# Reading a nanobody interface, one mutation at a time

The target is a response regulator from Frisingicoccus sp., or possibly a single domain of one. The binder is a nanobody of 113 residues.

Target sequence: MKILHLEDDVFKRKKIERILCSAGADHSVWVKNLEDGIICIEEAQNKSEPYDLIISDMYYPLKDGGRETEAGTMLLSILKDKGIDTPVIICSSARLRIPEAYECLWYSENSNWDRQLESLLRKIQEK

Starting nanobody: QVQLQESGGGLVQPGGSLRLSCAASGTSIEDSFMGWYRQAPGKERELVASIMGNNAIAYAESVEGRFTISRDNVKNTLYLQMNSLKPEDTAMYYCRDSDTDSWGQGTQVTVSS

Predicted structure:
Amino acid sequence: MKILHLEDDVFKRKKIERILCSAGADHSVWVKNLEDGIICIEEAQNKSEPYDLIISDMYYPLKDGGRETEAGTMLLSILKDKGIDTPVIICSSARLRIPEAYECLWYSENSNWDRQLESLLRKIQEK
Amino acid sequence: QVQLQESGGGLVQPGGSLRLSCAASGTSIEDSFMGWYRQAPGKERELVASIMGNNAIAYAESVEGRFTISRDNVKNTLYLQMNSLKPEDTAMYYCRDSDTDSWGQGTQVTVSS
């Protein structure tokens, strides 16, 4: 399973990476901003090797060195305009409801977000 | 220059409704990434709802099903319909244009028994 992860927090990235590795993700790619994520998505499409899943934070920069903004919603909007149906999981410290997302996970020590992520990975792999 | 003016706040009883309006000038909300944020005393400003030009929408989980974000492109006005209001919805509500990082001055919503 090929996964793209958009996240600017290195600590959170490493926690999610451990879960992805234990679930057998073959091609996990990490980027820190929206622009690089879109480039990765387009390159994968051009090579006929599209991502199976996108995991995104809600707030991160649009470009390297930029201010954090609501990039998760922008990602979903861009994918919608491009007709790209790749499931997007929003994993955020904010508790959110986003109709265009495959699922929203509340990233908190007070939630089971990690077990929820594991369950979602299994569901997506069964397709 | 972008200017955003909120209105429609006030004092309301629990279970009541309000509709917030944000009149925009110097930008077209039709193509803009618009949102409502709120700040309660002693707390950080938080996202309530946001809307993109292609109607991609995000809500805070705490308001989902109760609040509805919308816009009127003819009036160049953003709306927040707030139903089933609760005391925890008490805050200053701000309109934002994320493309220009522009904020209104806010409108107070107070939900009190």

The site combines a helical stretch of the target, Thr73 to Asp81, with loops carrying Met58 and Tyr59, Arg67 to Glu70, and Arg95 to Glu100. Numbering is sequential along each chain and follows no antibody scheme. All the structures and binding effects here come from computation, and none has been measured.

Each variant is built on the running best and compared with it, beginning with the starting nanobody.

## CDR2 and the surface beneath it

Is predicted binding gained or reduced with Ala58Val? Reduced. The binder's Ala58 rests against the target's Ile98. Valine also reaches the target's Met58, Thr73 and Leu96, and the binder's Met52 picks up target Thr73. More contact need not mean a better fit: the branched side chain may crowd a space suited to a methyl group. Alanine stays.

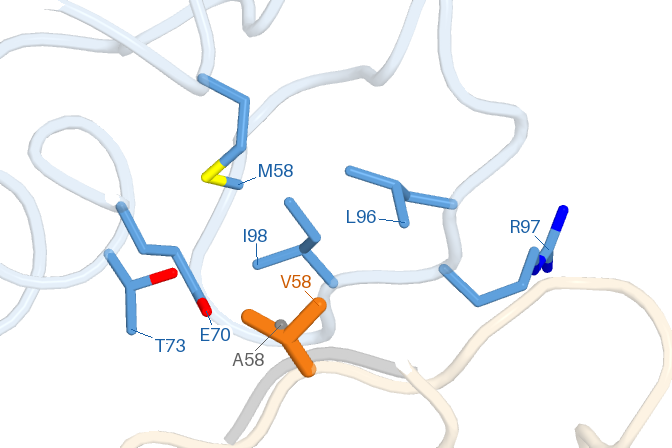
Ala58Val, with the old side chain in gray, the new one in orange, and target Met58, Glu70, Thr73, Leu96, Arg97 and Ile98 in blue. Each close-up shows one of several predicted models, with close polar atoms joined by dashes; the text follows the consensus of the predictions, so the two can differ.

Is the Gly53His variant a weaker or stronger partner for the target? Stronger, the prediction says. Glycine makes no consistent contact from this CDR2 position, whereas histidine hydrogen-bonds to the target's Asp81. Pairing a donor with that carboxylate probably outweighs the packing that the binder's Asn54 loses against the same residue. This variant becomes the running best.

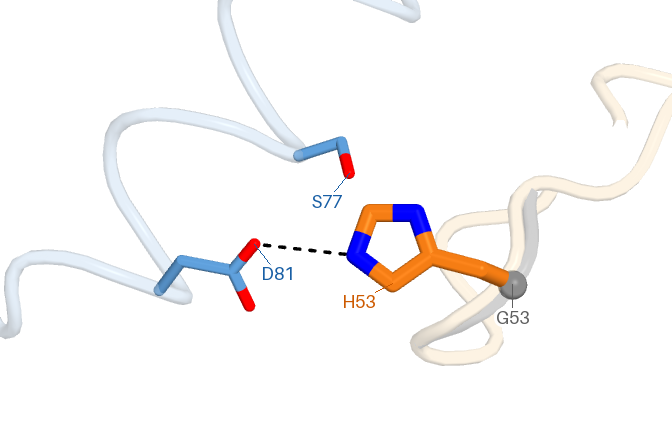
Gly53His beside the target's Ser77 and Asp81.

Is the Ile57Lys variant worth pursuing? Not for binding, which is predicted to stay about the same. Isoleucine and lysine both only graze the target's Ile98 and Pro99, so the new charge seems to find no partner. Isoleucine is kept.

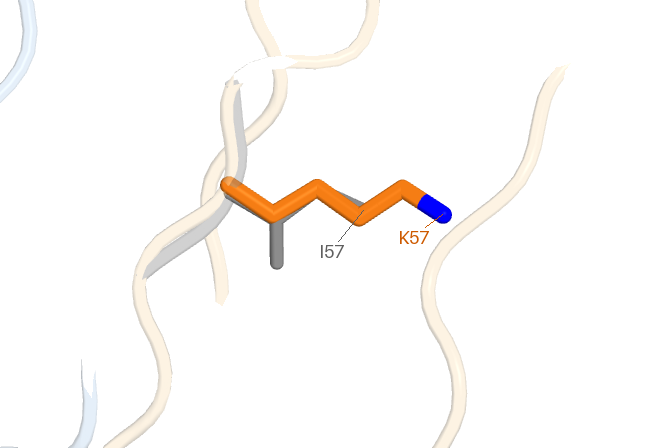
Ile57Lys, with no target residue near enough to draw.

Does His53Leu count as affinity-enhancing, affinity-reducing or affinity-neutral? Strongly affinity-reducing, as modelled. The hydrogen bond to the target's Asp81 disappears, and leucine finds no lasting contact to replace it. Histidine's advantage therefore seems to lie in its polar ring more than its bulk, and it stays.

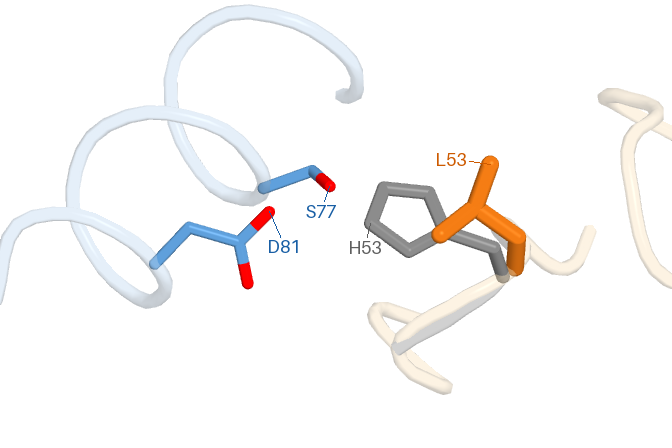
His53Leu near the target's Ser77 and Asp81.

## From the target's Arg67 loop to its helix

Does the Ser98Arg variant bind less or more avidly than the running best? Far less avidly, by prediction. The binder's Ser98, in CDR3, just brushes the target's Arg67. Arginine gains a hydrogen bond to target Thr69 but brings its positive charge close to that of Arg67. Repulsion is the likely cost, and the mutation is dropped.

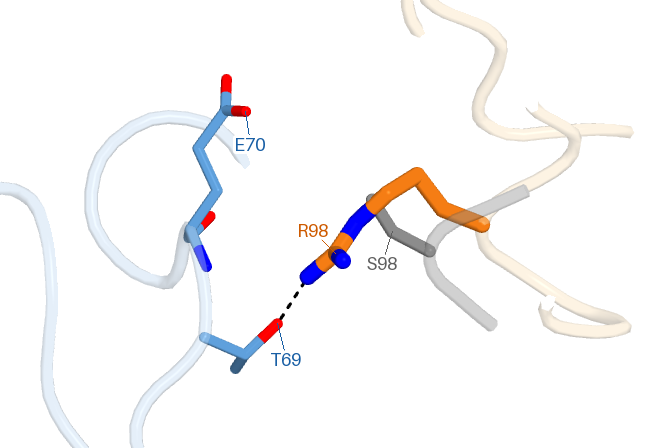
Ser98Arg with the target's Thr69 and Glu70.

Is binding gained or reduced with Ser50Ala? The prediction is a large reduction. Ser50, in the binder's CDR2, hydrogen-bonds to the target's Glu70, and alanine lacks the hydroxyl to do so. Leaving that carboxylate short of a donor may be the problem, but the variant has no reliable modelled placement, so the cause is uncertain. Serine remains.

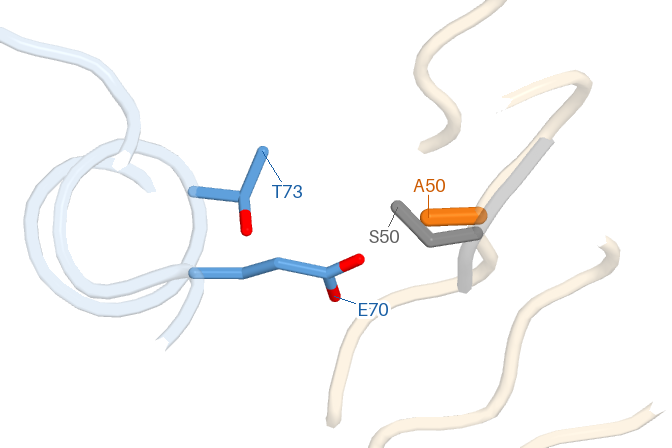
Ser50Ala next to the target's Glu70 and Thr73.

Does Ala56Val make a weaker or stronger partner? A much stronger one, it appears from the model. Alanine at this CDR2 position lies against the target's Ser77. Valine keeps that contact and adds Leu76, Lys80 and Glu100, while the binder's Met52 gains target Thr73. Even charged residues have greasy stems, and valine plausibly fills a gap among them. It joins His53 in the running best.

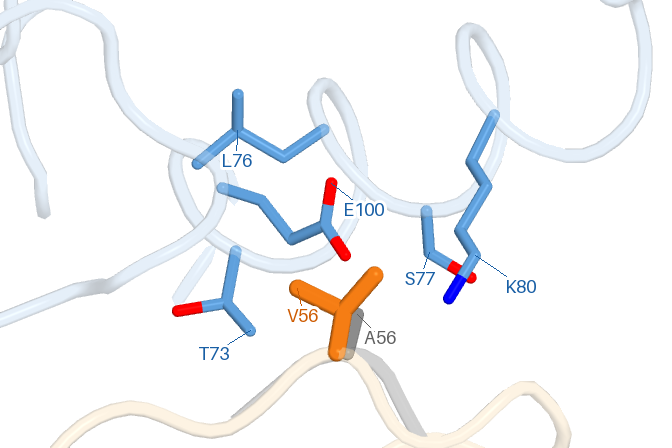
Ala56Val among the target's Thr73, Leu76, Ser77, Lys80 and Glu100.

Is the Asp101Glu variant worth pursuing? Not for binding, since the computed result hardly moves. In the running best, CDR3's Asp101 leans against the target's Arg67. The longer glutamate forms a salt bridge with it, and the binder's Arg96 no longer sits close to that like charge. Both changes look helpful, so the contacts do not explain the flat result. Aspartate stays.

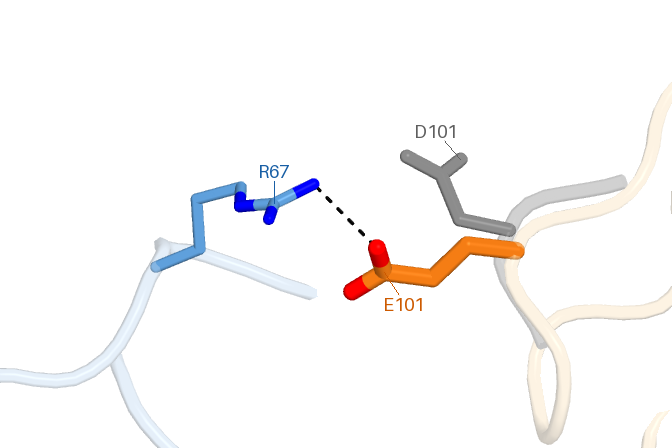
Asp101Glu and the target's Arg67.

## Along the target's Arg95 to Glu100 loop

With Val56 now in place, is Ile57Lys affinity-enhancing, affinity-reducing or affinity-neutral? Affinity-neutral again, in the prediction. Isoleucine skims the target's Arg97, Ile98 and Pro99. Lysine adds a faint contact with Glu100 but no salt bridge, and it is not carried forward.

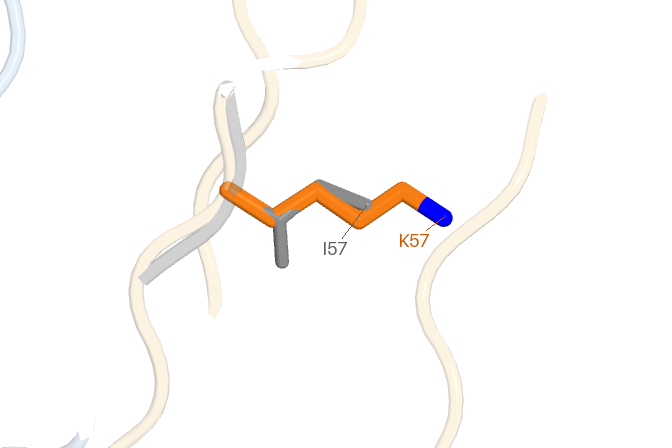
Ile57Lys in the Val56 background, with no target residue close enough to show.

Does the Ala58Trp variant bind less or more avidly than the running best? It is expected to bind far less avidly. Alanine nestles against the target's Ile98, while the tryptophan variant cannot be placed on the target with any certainty. Together with the valine result, this suggests there is little spare room here. Alanine is retained.

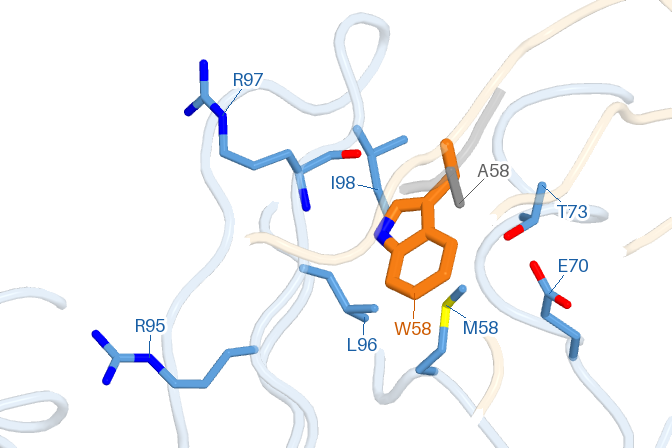
Ala58Trp laid onto the earlier design's pose, among target residues including Met58, Thr73, Leu96 and Ile98.

Is predicted binding gained or reduced with Tyr59Pro? Sharply reduced. The binder's Tyr59, in CDR2, makes a backbone-to-backbone hydrogen bond with the target's Arg97. Proline has no amide hydrogen and restricts the backbone's shape, either of which could break that pairing. This remains an inference, as the variant yields no trustworthy complex. Tyrosine stays.

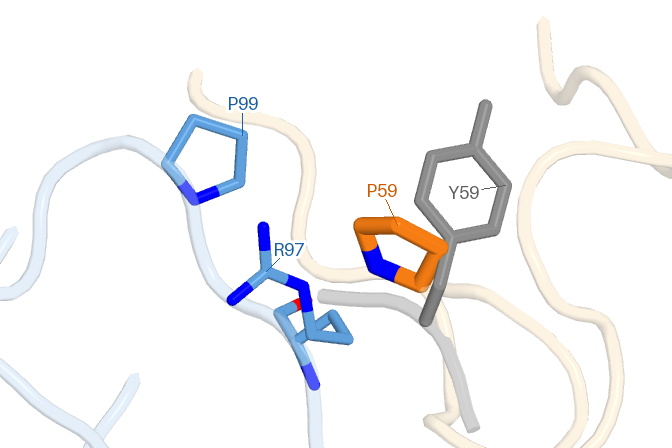
Tyr59Pro overlaid on the earlier design's pose, near the target's Arg97 and Pro99.

Is the Ile57Ala variant a weaker or stronger partner? Apparently neither, as modelled. Alanine keeps the same glancing contacts with the target's Arg97, Ile98 and Pro99. The binder's framework Tyr37 loses its hydrogen bond to target Glu70, without evident cost. Side chain 57 seems to contribute little, and the running best is unchanged.

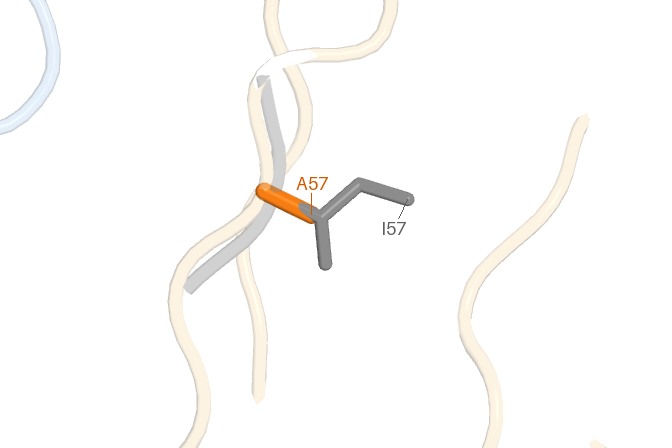
Ile57Ala, with no target residue within drawing range.

## The helix face and the CDR3 edge

Is the Met52Asp variant worth pursuing? Not for binding, where the prediction is roughly level. Methionine, in CDR2, lies across the target's Thr73, Met74 and Ser77, and aspartate trades that packing for a hydrogen bond to Ser77.

Other contacts shift too. The binder's Tyr37 gains a hydrogen bond to target Tyr59, and its Arg96 forms a salt bridge with target Glu70, which loses its bond to Ser50. The binder's Val56 swaps target Lys80 for Thr73, and its Asn54 stops packing against Ser77. Gains and losses may cancel. Methionine is kept.

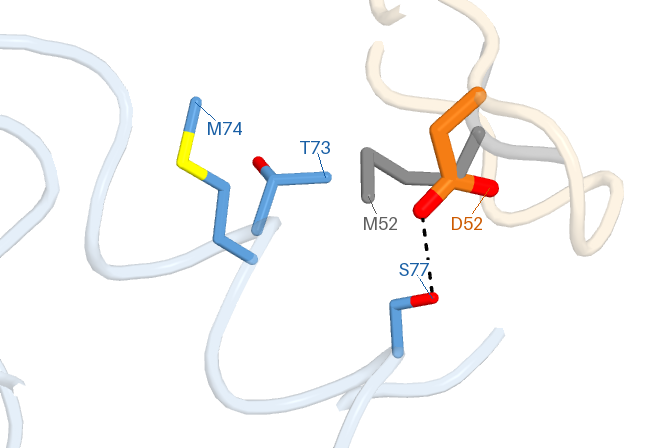
Met52Asp facing the target's Thr73, Met74 and Ser77.

Is Asp101Val affinity-enhancing, affinity-reducing or affinity-neutral? It is computed to be affinity-neutral. Aspartate sits against the target's Arg67, which valine hardly reaches. With both a longer acid and an uncharged residue making little difference, this contact probably carries little weight. Aspartate remains.

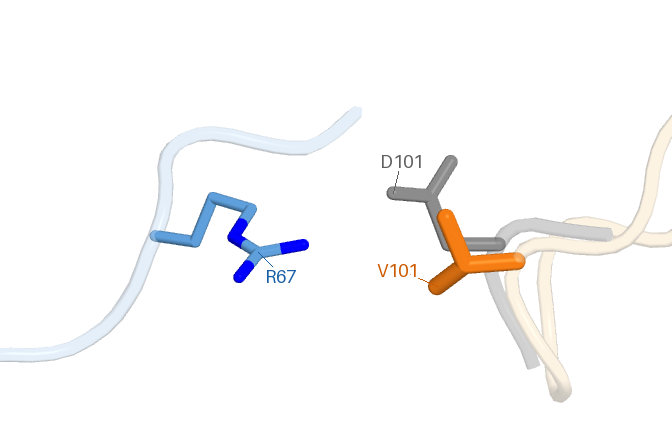
Asp101Val beside the target's Arg67.

Does the Ser98Ile variant bind less or more avidly than the running best? More avidly, according to the model. Serine only grazes the target's Arg67, while isoleucine lightly touches Thr69, Glu70 and Met74 as well. Meanwhile, the binder's Tyr37 loses its bond to target Glu70, and Met52 loses target Thr73. These contacts do not fully explain the gain, though isoleucine may offer some nonpolar cover without arginine's charge. This variant becomes the running best.

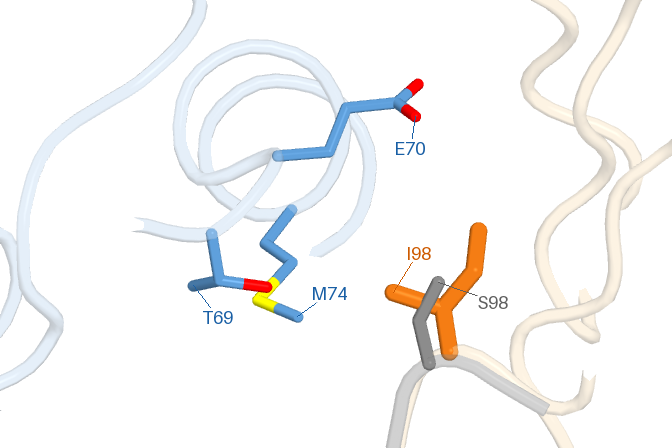
Ser98Ile near the target's Thr69, Glu70 and Met74.

Is binding gained or reduced with Val56Pro? Reduced, in the prediction. Proline keeps valine's contacts with the target's Leu76, Ser77 and Glu100 but gives up Lys80. The binder's Met52 regains target Thr73, yet His53 loses its hydrogen bond to target Asp81. The rigid ring may fill the space less well and nudge the CDR2 loop. Valine stays.

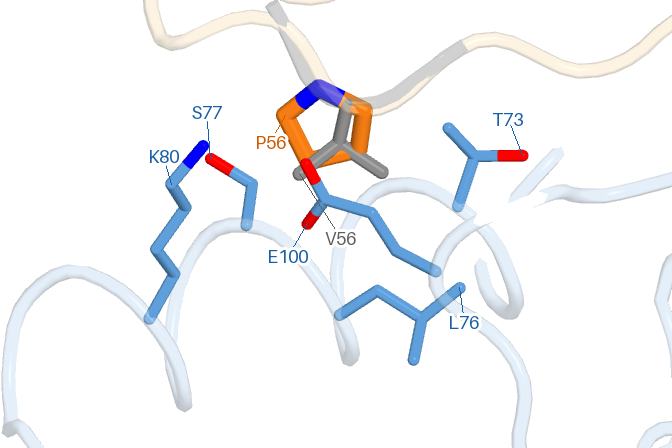
Val56Pro among the target's Thr73, Leu76, Ser77, Lys80 and Glu100.

## What this target wants

The best design overall carries Gly53His, Ala56Val and Ser98Ile. It is predicted to bind far better than the starting nanobody, and its interface is modelled with confidence.

Final nanobody: QVQLQESGGGLVQPGGSLRLSCAASGTSIEDSFMGWYRQAPGKERELVASIMHNNVIAYAESVEGRFTISRDNVKNTLYLQMNSLKPEDTAMYYCRDIDTDSWGQGTQVTVSS

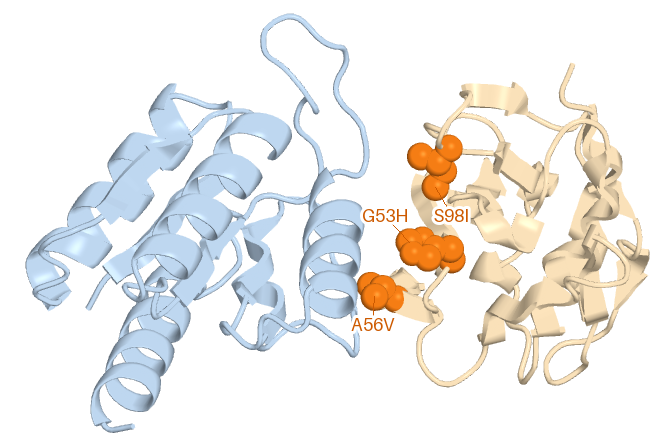
The final complex, with the target in pale blue, the binder in pale orange and the side chains that differ from the start as orange spheres.

The predictions favor a binder whose CDR2 carries much of the interface. They prefer histidine at 53 as a hydrogen-bond partner for target Asp81, and a compact, branched valine at 56 against target Leu76, Ser77, Lys80 and Glu100. They also favor a small alanine at 58, serine at 50 facing target Glu70, and a backbone at 59 able to pair with target Arg97. In CDR3, uncharged isoleucine does best of the residues tried at 98.

Several modelled contacts go untested. The binder's Phe33 covers target Glu70, Thr73 and Met74, and its Asn54 hydrogen-bonds to Ser77, Lys80 and Asp81. Its framework Glu61 forms salt bridges with target Arg95 and Arg97, with Glu64 also resting against Arg97. Binder positions 52, 57 and 101 tolerate the substitutions tried, with no predicted gain.

The predictions argue against extra bulk at binder position 58, leucine at 53, alanine at 50, proline at 56 or 59, and a positive charge at 98 beside the target's Arg67.